# Fitting a nanobody to a charged face of ribonuclease P protein

A helical surface crowded with arginines and glutamates poses an awkward chemical problem. Opposite charges lie side by side, so a group that attracts one residue may repel the next, and every buried polar group must repay the cost of losing its water. Here that surface belongs to the ribonuclease P protein component from Opitutae, and the binder is a nanobody. All structures and binding outcomes are computed, not measured.

Target sequence: MRFRACQRLRANKDFAILRRTGKRYPFSGFLGQATVNEGGGRRRLGLRVGRKVGNSVTRNRLKRILRELFRLQQNELPESCDLVVVAHPSLVSMKHKPVEDDFKKLCERIRARTIT

Starting nanobody: QVQLVETGGGLVQAGGSLRLSCAASGNISSIDDMGWYRQAPGKQRELVAAIYRGGGADYADSVQGRFTISRDNAKNAVYLQMNSLTPEDTAVYFCNAGKRRRGKILAFTPYWGQGTQVTVSS

Computed backbone of the complex, before any changes:
């Protein structure tokens, strides 16, 4: 399973729209915000790991962890989906398995709540 | 092609209970998520409860603690136990099955049942 550069949610416009209008999925270590794009797109990931979470070494480690979870679990998301993950400071001290399980639940909830 | 058939709807007094059932038939190998959605007159269809292949469940806030979703994979059926019903639960309840193709969840092509009316009188 690959995470390609085109799957990074980078455009300020798309990021801002998702932050305002995307459905919110709260978890203990992070907040997910997501929308599903009609018309055959791709799964994209944006990360927000703010300075309150830790120093640059810590923040980069968490970004790598979250990118890897997305890479491994992206087939659990709708085929065309934009996702922003906002890290909470508590994520720093969480074990890998609970975070992995919560990410899977995030994907499942996105599927269920974006059907209309 | 999948067919979904809901049963168990009806009229019930506030505080009462109902159990909805939904059976899937046809090309069921593509089914992944199953769930219940509802639509009241003049409102958008909303999630009530979903159940995932691994057995985990998710509920709308308004029904948490009152409704229980369950799934029988051998019968390809999903159930919704609805307790402590209120008039605000009055709606047409739709069974839903999401499909997976080549390892991917297809959010834009779910299967829907015809719906079953639940009416809760005060």
């Amino acid at each position: 399973m690959r995470f390609r550069a085109c799957q990074r949610l980078r455009a300020n416009k798309d990021f801002a729209i998702l932050r305002r209008t995307g459905k919110r999925y709260p978890f203990s270590g992070f907040l997910g915000q997501a929308t599903v794009n009609e018309g055959g797109g791709r799964r994209r990931l944006g990360l927000r790991v703010g300075r309150k979470v830790g120093n640059s070494v810590t923040r980069n480690r968490l970004k790598r962890i979250l990118r890897e979870l997305f890479r491994l679990q992206q087939n659990e998301l709708p085929e065309s989906c934009d996702l922003v993950v906002v890290a909470h400071p508590s994520l720093v001290s969480m074990k890998h398995k609970p975070v992995e399980d919560d990410f899977k639940k995030l994907c499942e909830r996105i599927r269920a709540r974006t059907i209309t | 092609q999948v067919q979904l058939v809901e049963t168990g709807g009806g009229l019930v007094q506030a505080g009462g209970s109902l159990r909805l059932s939904c059976a899937a038939s046809g090309n069921i190998s593509s089914i992944d998520d199953m769930g219940w959605y509802r639509q009241a007159p003049g409102k958008q269809r909303e999630l009530v409860a979903a159940i995932y292949r691994g057995g985990g469940a998710d509920y709308a806030d308004s029904v948490q603690g009152r409704f229980t979703i369950s799934r029988d994979n051998a019968k390809n059926a999903v159930y919704l136990q609805m307790n402590s019903l209120t008039p605000e639960d009055t709606a047409v309840y739709f069974c839903n099955a999401g499909k997976r193709r080549r390892g991917k969840i297809l959010a834009f092509t779910p299967y829907w049942g015809q719906g079953t009316q639940v009416t809760v009188s005060s």

Numbering is sequential along each chain, with no antibody scheme applied, and mutations are always in the nanobody.

Initially, the nanobody's Asp32 and Asp33 pair with target Arg111, Asp58 with Arg113, and Arg100 with Glu76. Its framework residues Tyr37, Leu47 and Trp112 cover the target's Ala112, Arg113 and Ile115. This is the first working design.

## Round 1: Y52F and D58P

With Y52F and D58P together in CDR2, the modelled interface deteriorates sharply. No reliable pose emerges. Tyr52 had packed against target Glu108 and Ala112, while Asp58 lay against Arg109 and paired with Arg113. Proline removes that charge and constrains the backbone, but the mutations cannot be separated here.

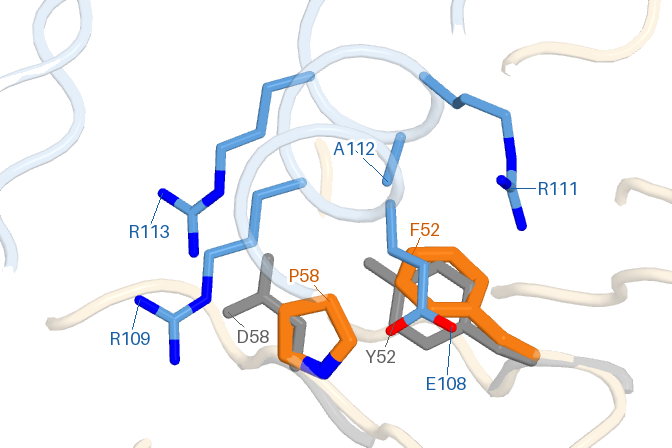
Y52F and D58P overlaid near target Glu108, Arg109 and Arg113, with old side chains gray, new ones orange and target residues blue. In every panel, a dashed line is a polar contact in that particular model; only those that persist from model to model count as bonds in the text.

## Round 2: Y52F

Y52F alone gives higher predicted affinity and enters the working design. The ring loses its hydrogen bond to the target's Glu108 backbone but still packs against Glu108 and Ala112. In CDR3, Leu106 gains contacts with target Arg43 and Asn75. The hydroxyl seems dispensable, which casts suspicion on D58P in round 1.

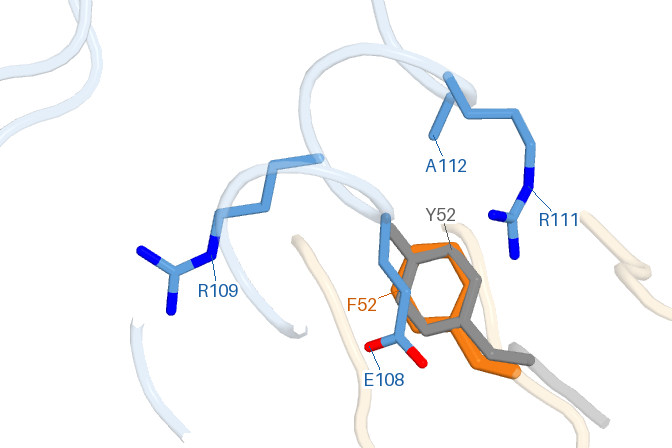
Y52F beside target Glu108 and Ala112.

## Round 3: A107S

A107S leaves predicted affinity about level, and alanine stays. Either side chain at this CDR3 position rests against target Glu79, and the added hydroxyl finds no hydrogen bond.

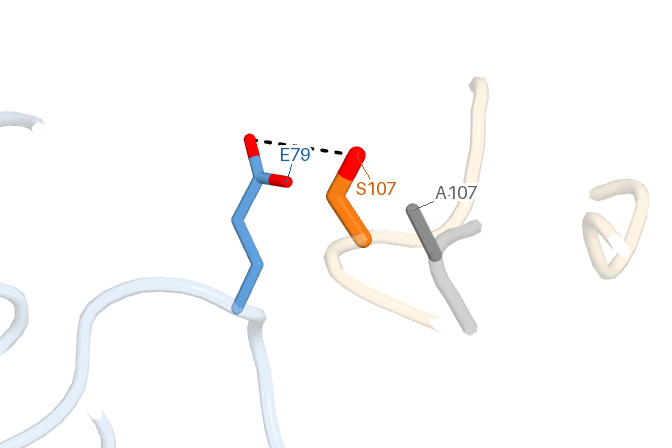
A107S beside target Glu79.

## Round 4: Y59E and N96D

Predicted affinity is far lower with Y59E and N96D, and both are dropped. The backbone of Tyr59 had bonded to target Arg113, and Asn96 had grazed Ile115. The nanobody now docks differently, with Glu59's backbone at target Arg8 and Asp96 paired with Arg61 and Arg64. Extra negative charge may favor competing basic patches.

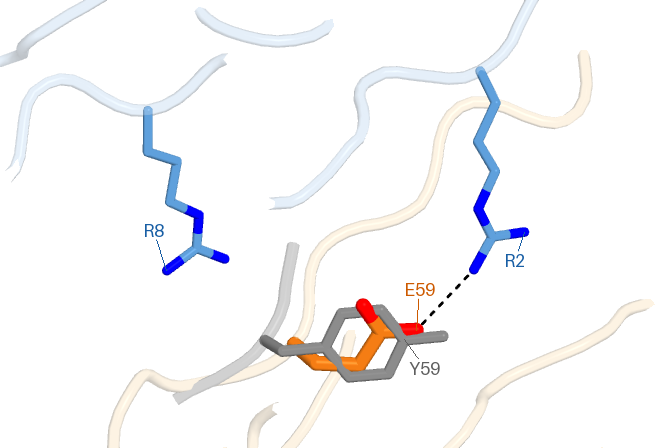
Y59E in superimposed designs, with target Arg2 and Arg8.

## Round 5: G98L

On making G98L, the modelled interface improves, and the leucine is carried forward. Gly98 in CDR3 had no persistent contact, whereas leucine packs against target Arg111 and Ile115, probably filling a gap with nonpolar surface. Arginine's aliphatic stem suits such a partner. Nanobody Arg100 also gains a hydrogen bond to the target's Asn75 backbone.

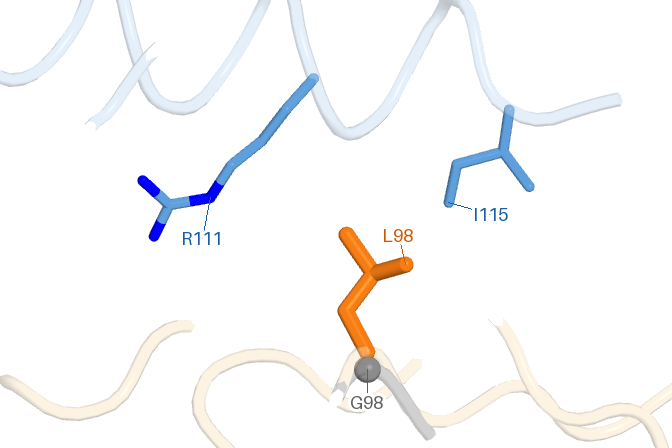
G98L with target Arg111 and Ile115.

## Round 6: F52L

F52L lowers predicted affinity, so phenylalanine stays. The pose changes, and the leucine meets target Arg64 and Glu68 instead of Glu108 and Ala112. Since tyrosine and phenylalanine both hold the original site, a flat ring probably matters beyond hydrophobicity alone.

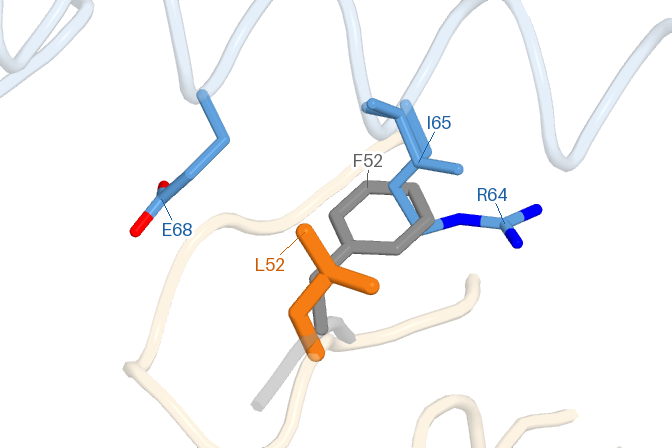
F52L in superimposed designs, with target Arg64, Ile65 and Glu68.

## Round 7: D32H and G54S

D32H and G54S together improve the modelled interface, and both join the working design. By now Asp32 in CDR1 sits near the like charge of target Glu76; histidine replaces that likely repulsion with a hydrogen bond. In CDR2, Ser54 hydrogen-bonds to target Glu108, where glycine made no lasting contact.

Nanobody Arg100 also no longer crowds target Arg111, and Leu47 and Ile105 gain packing while Asp33 loses some. Neither mutation can be credited alone.

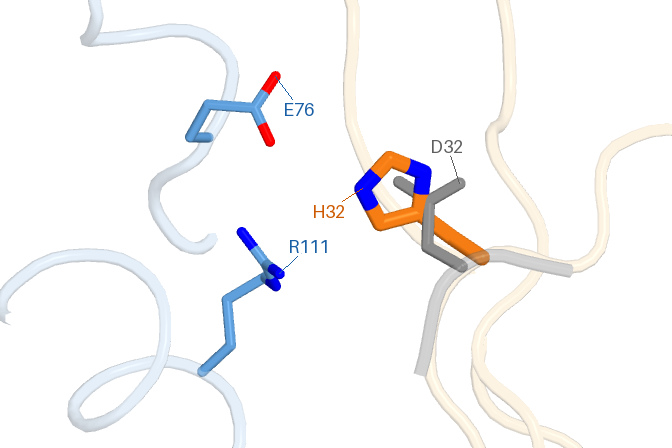
D32H with target Glu76 and Arg111.

## Round 8: L106T

Predicted affinity barely moves with L106T, which is not kept. Threonine, like leucine, packs against target Asn75 and bonds to Arg43 through its backbone, an interaction needing no particular side chain. The Leu47 contact with target Ala112 and the Arg100 bond to Asn75 lapse without evident cost.

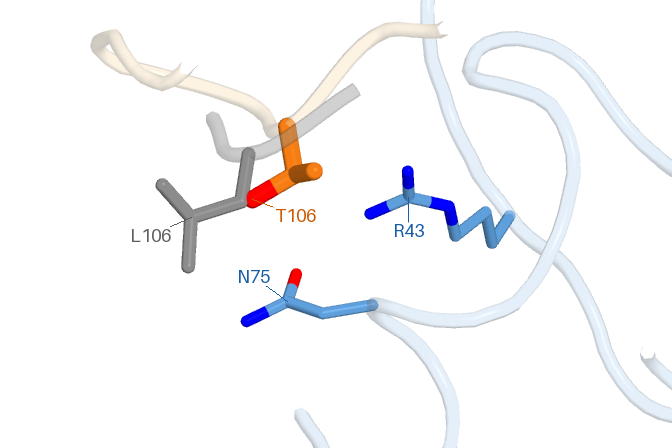
L106T with target Arg43 and Asn75.

## Round 9: D33Y and A107V

The modelled interface deteriorates under D33Y and A107V, and neither is retained. Asp33's salt bridge to target Arg111 disappears. In a new pose, Tyr33 hydrogen-bonds to target Arg64, while position 107 leaves Glu79 and finds no regular partner. Lost charge pairing is a plausible cause, though valine's bulk may contribute.

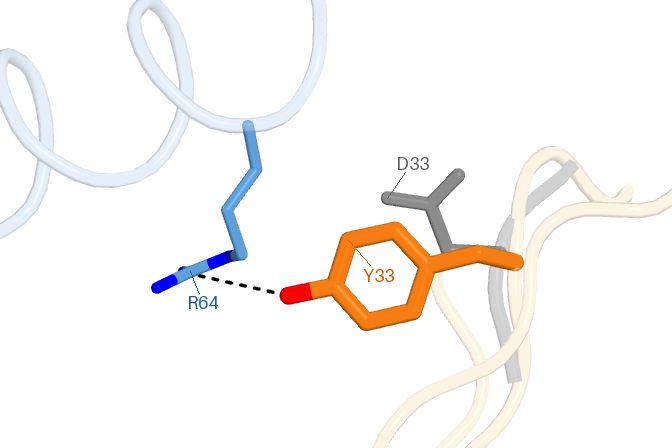
D33Y in superimposed designs, with target Arg64.

## Round 10: L106F

L106F makes no real difference to predicted affinity, and leucine stays. Phenylalanine keeps the backbone bond to target Arg43 and the packing on Asn75, again suggesting that the main chain matters most here.

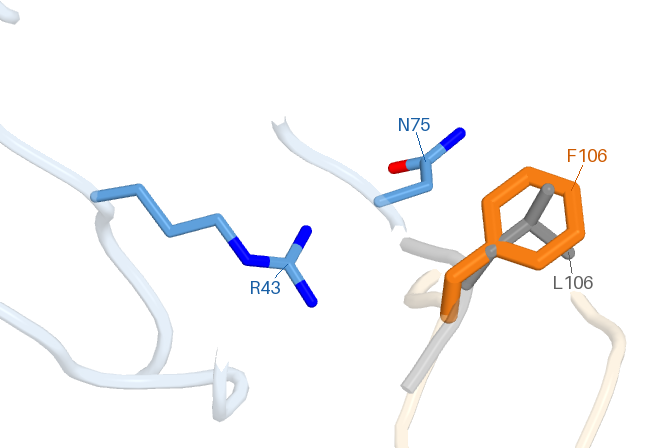
L106F with target Arg43 and Asn75.

## Round 11: Y59H

With Y59H, the modelled interface holds steady, and the working design is unchanged. This CDR2 position binds target Arg113 through its backbone, which histidine does equally well. Nanobody Trp112 loses contact with target Thr116, apparently harmlessly.

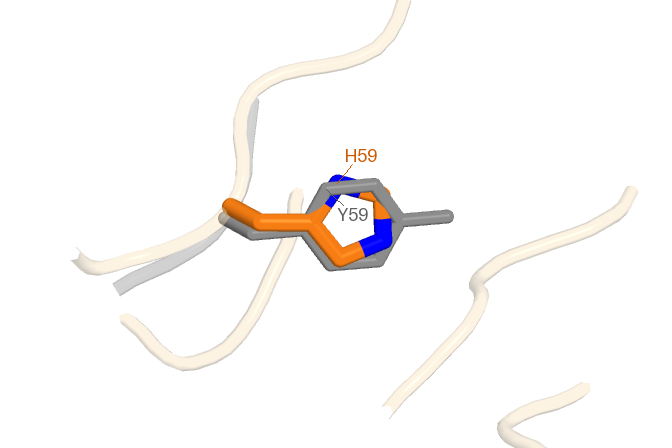
Y59H, with no target residue near enough to draw.

## Round 12: R101K

R101K yields much the same predicted affinity and is set aside. Lysine preserves this CDR3 position's salt bridge to target Glu79, so either positive group appears to serve.

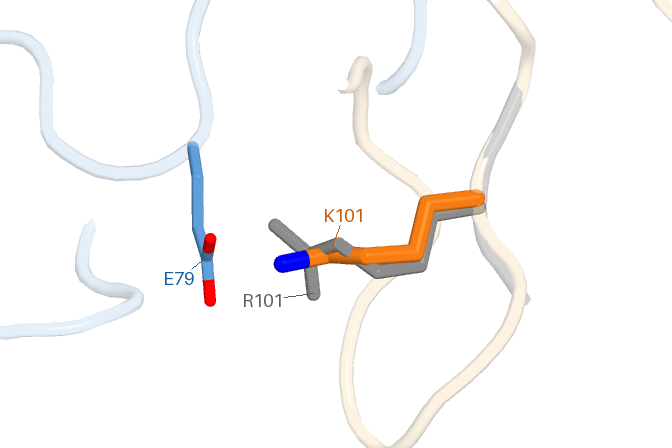
R101K with target Glu79.

## Round 13: D58A and I105E

For D58A with I105E, predicted affinity is much lower, and both are discarded. No dependable pose is found. Alanine cannot replace Asp58's salt bridge to target Arg113. Meanwhile Ile105, which packed against target Gly41 and Glu79, becomes an acid that would sit beside another acid. Either could be responsible.

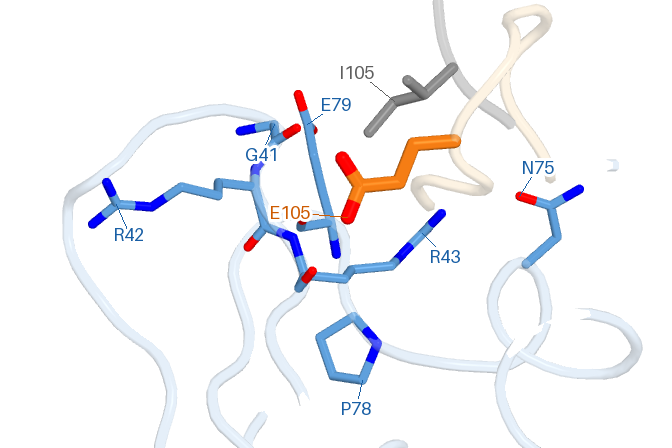
I105E overlaid near target Gly41, Arg43 and Glu79.

## Round 14: D33N and S54T

D33N and S54T make the modelled interface deteriorate severely, and neither survives. Neutral Asn33 loses the salt bridge to target Arg111, and Thr54 loses serine's hydrogen bond; both merely brush Glu108. Phe52 gains target Arg109, but CDR3 gives up contacts with Asn75, Glu79 and Gly41. Suspicion again falls on removing Asp33, although threonine's extra methyl could also interfere.

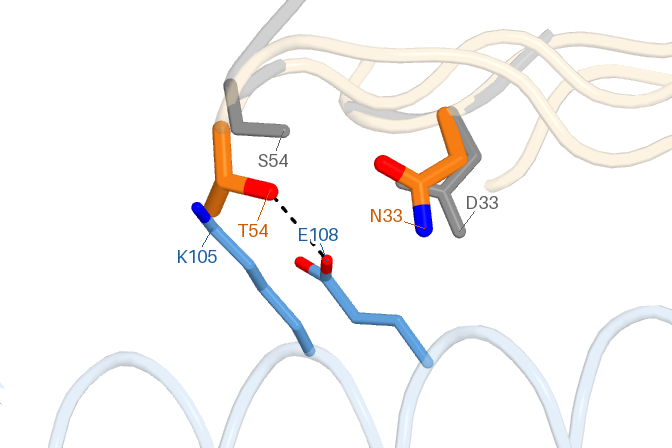
S54T and D33N in superimposed designs, with target Lys105 and Glu108.

## Round 15: I105V

After I105V, predicted affinity is essentially unchanged, so isoleucine remains. The shorter valine still packs against target Glu79 but no longer reaches Gly41, a contact that seems to contribute little.

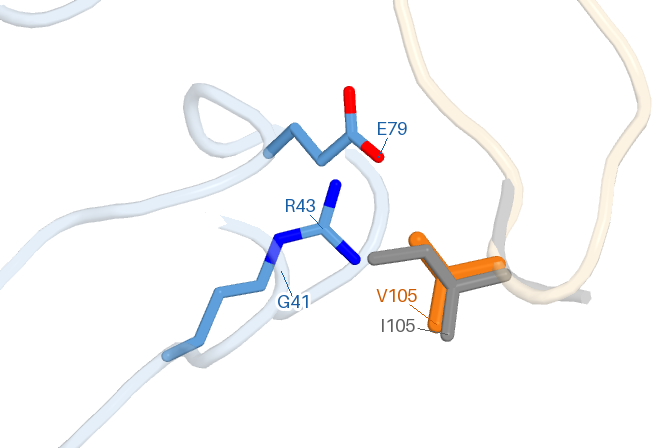
I105V with target Gly41, Arg43 and Glu79.

## Round 16: I105P

The modelled interface is comparable with I105P, which is not adopted. Proline trades packing on target Gly41 and Glu79 for packing on Arg43. This part of CDR3 apparently accommodates even a constrained backbone.

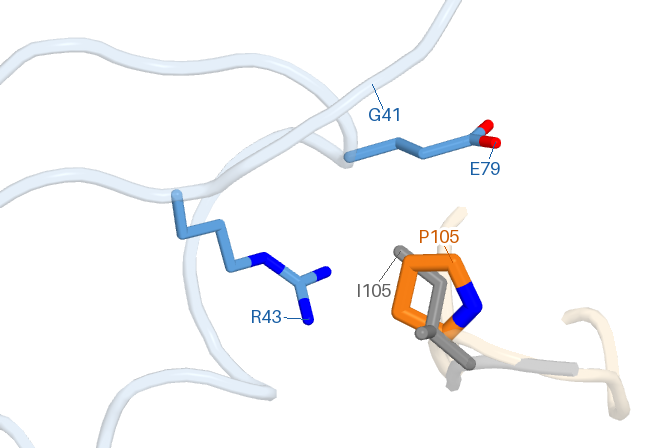
I105P with target Gly41, Arg43 and Glu79.

## Round 17: D58P and P110S

Combining D58P with P110S lowers predicted affinity steeply, and both are dropped. Pro58 holds neither of aspartate's partners, target Arg109 and Arg113. Ser110 only skims target Ile115, where proline had no stable contact. Asn96 gains packing on Ile115, while Ile105 and Trp112 lose some of theirs. Every variant lacking Asp58 has fared badly, though each carries a second mutation.

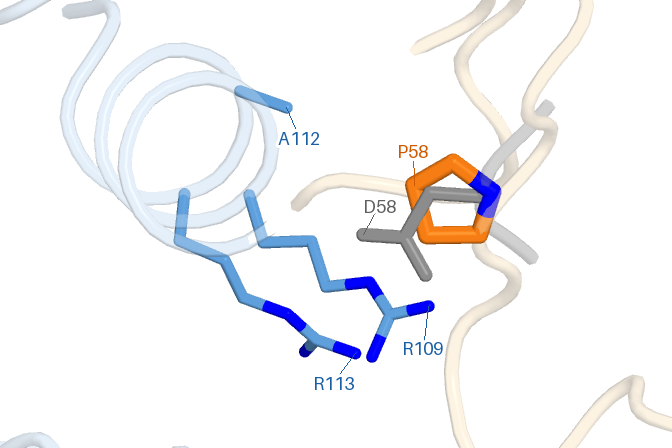
D58P with target Arg109, Ala112 and Arg113.

## Round 18: I105S

I105S leaves predicted affinity roughly where it was and is not kept. Serine gives up target Gly41 but packs against and hydrogen-bonds to Glu79, while its backbone bonds to Arg43. Trp112 loses target Thr116. The new polar contacts may simply offset lost packing.

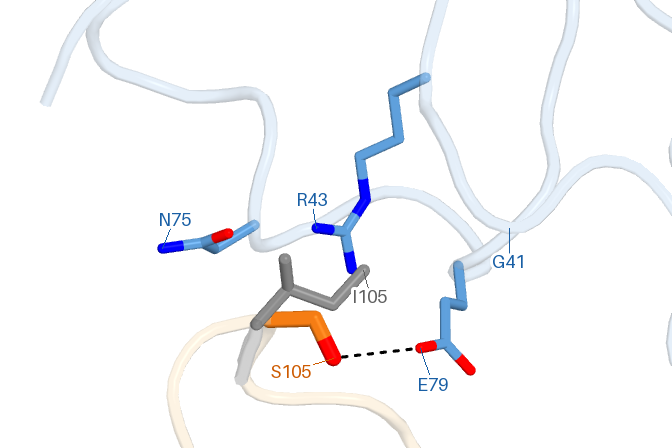
I105S with target Gly41, Arg43, Asn75 and Glu79.

## What this target wants from a binder

The best design overall comes from round 7 and carries D32H, Y52F, G54S and G98L. Its predicted affinity is far higher than at the start, and its interface is modelled with confidence.

Final nanobody: QVQLVETGGGLVQAGGSLRLSCAASGNISSIHDMGWYRQAPGKQRELVAAIFRSGGADYADSVQGRFTISRDNAKNAVYLQMNSLTPEDTAVYFCNALKRRRGKILAFTPYWGQGTQVTVSS

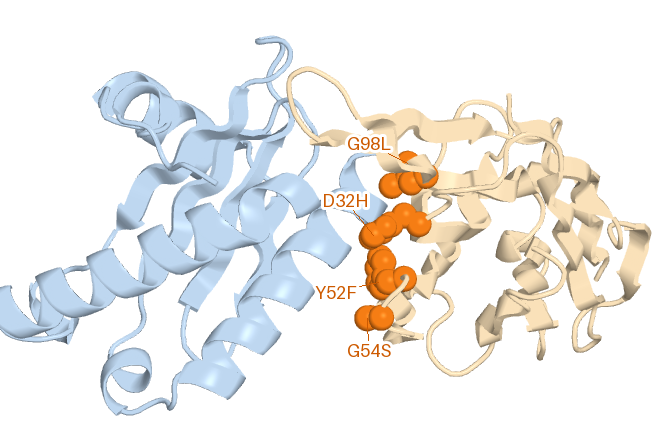
The final complex, target pale blue and nanobody pale orange, with side chains that differ from the start as orange spheres.

The predictions favor charges matched residue by residue. Aspartates at nanobody positions 33 and 58 meet target Arg111 and Arg113, though neither was replaced in isolation. Positive side chains at 100 and 101 meet target Glu76 and Glu79. His32 and Ser54, favored as a pair, offer hydrogen bonds to target Glu76 and Glu108.

The best-supported packing choices are phenylalanine at 52, against target Glu108 and Ala112, and leucine at 98, against Arg111 and Ile115. Framework Tyr37, Leu47 and Trp112 complete this surface but were never varied. Positions 59 and 106 bond through their backbones and tolerate some substitution, while 105 accepts valine, proline or serine.

The models argue against losing either aspartate or the ring at 52, and against placing an acid beside target Glu76 or Glu79. Adding acids elsewhere also calls for caution, since this arginine-rich target offers other places to dock.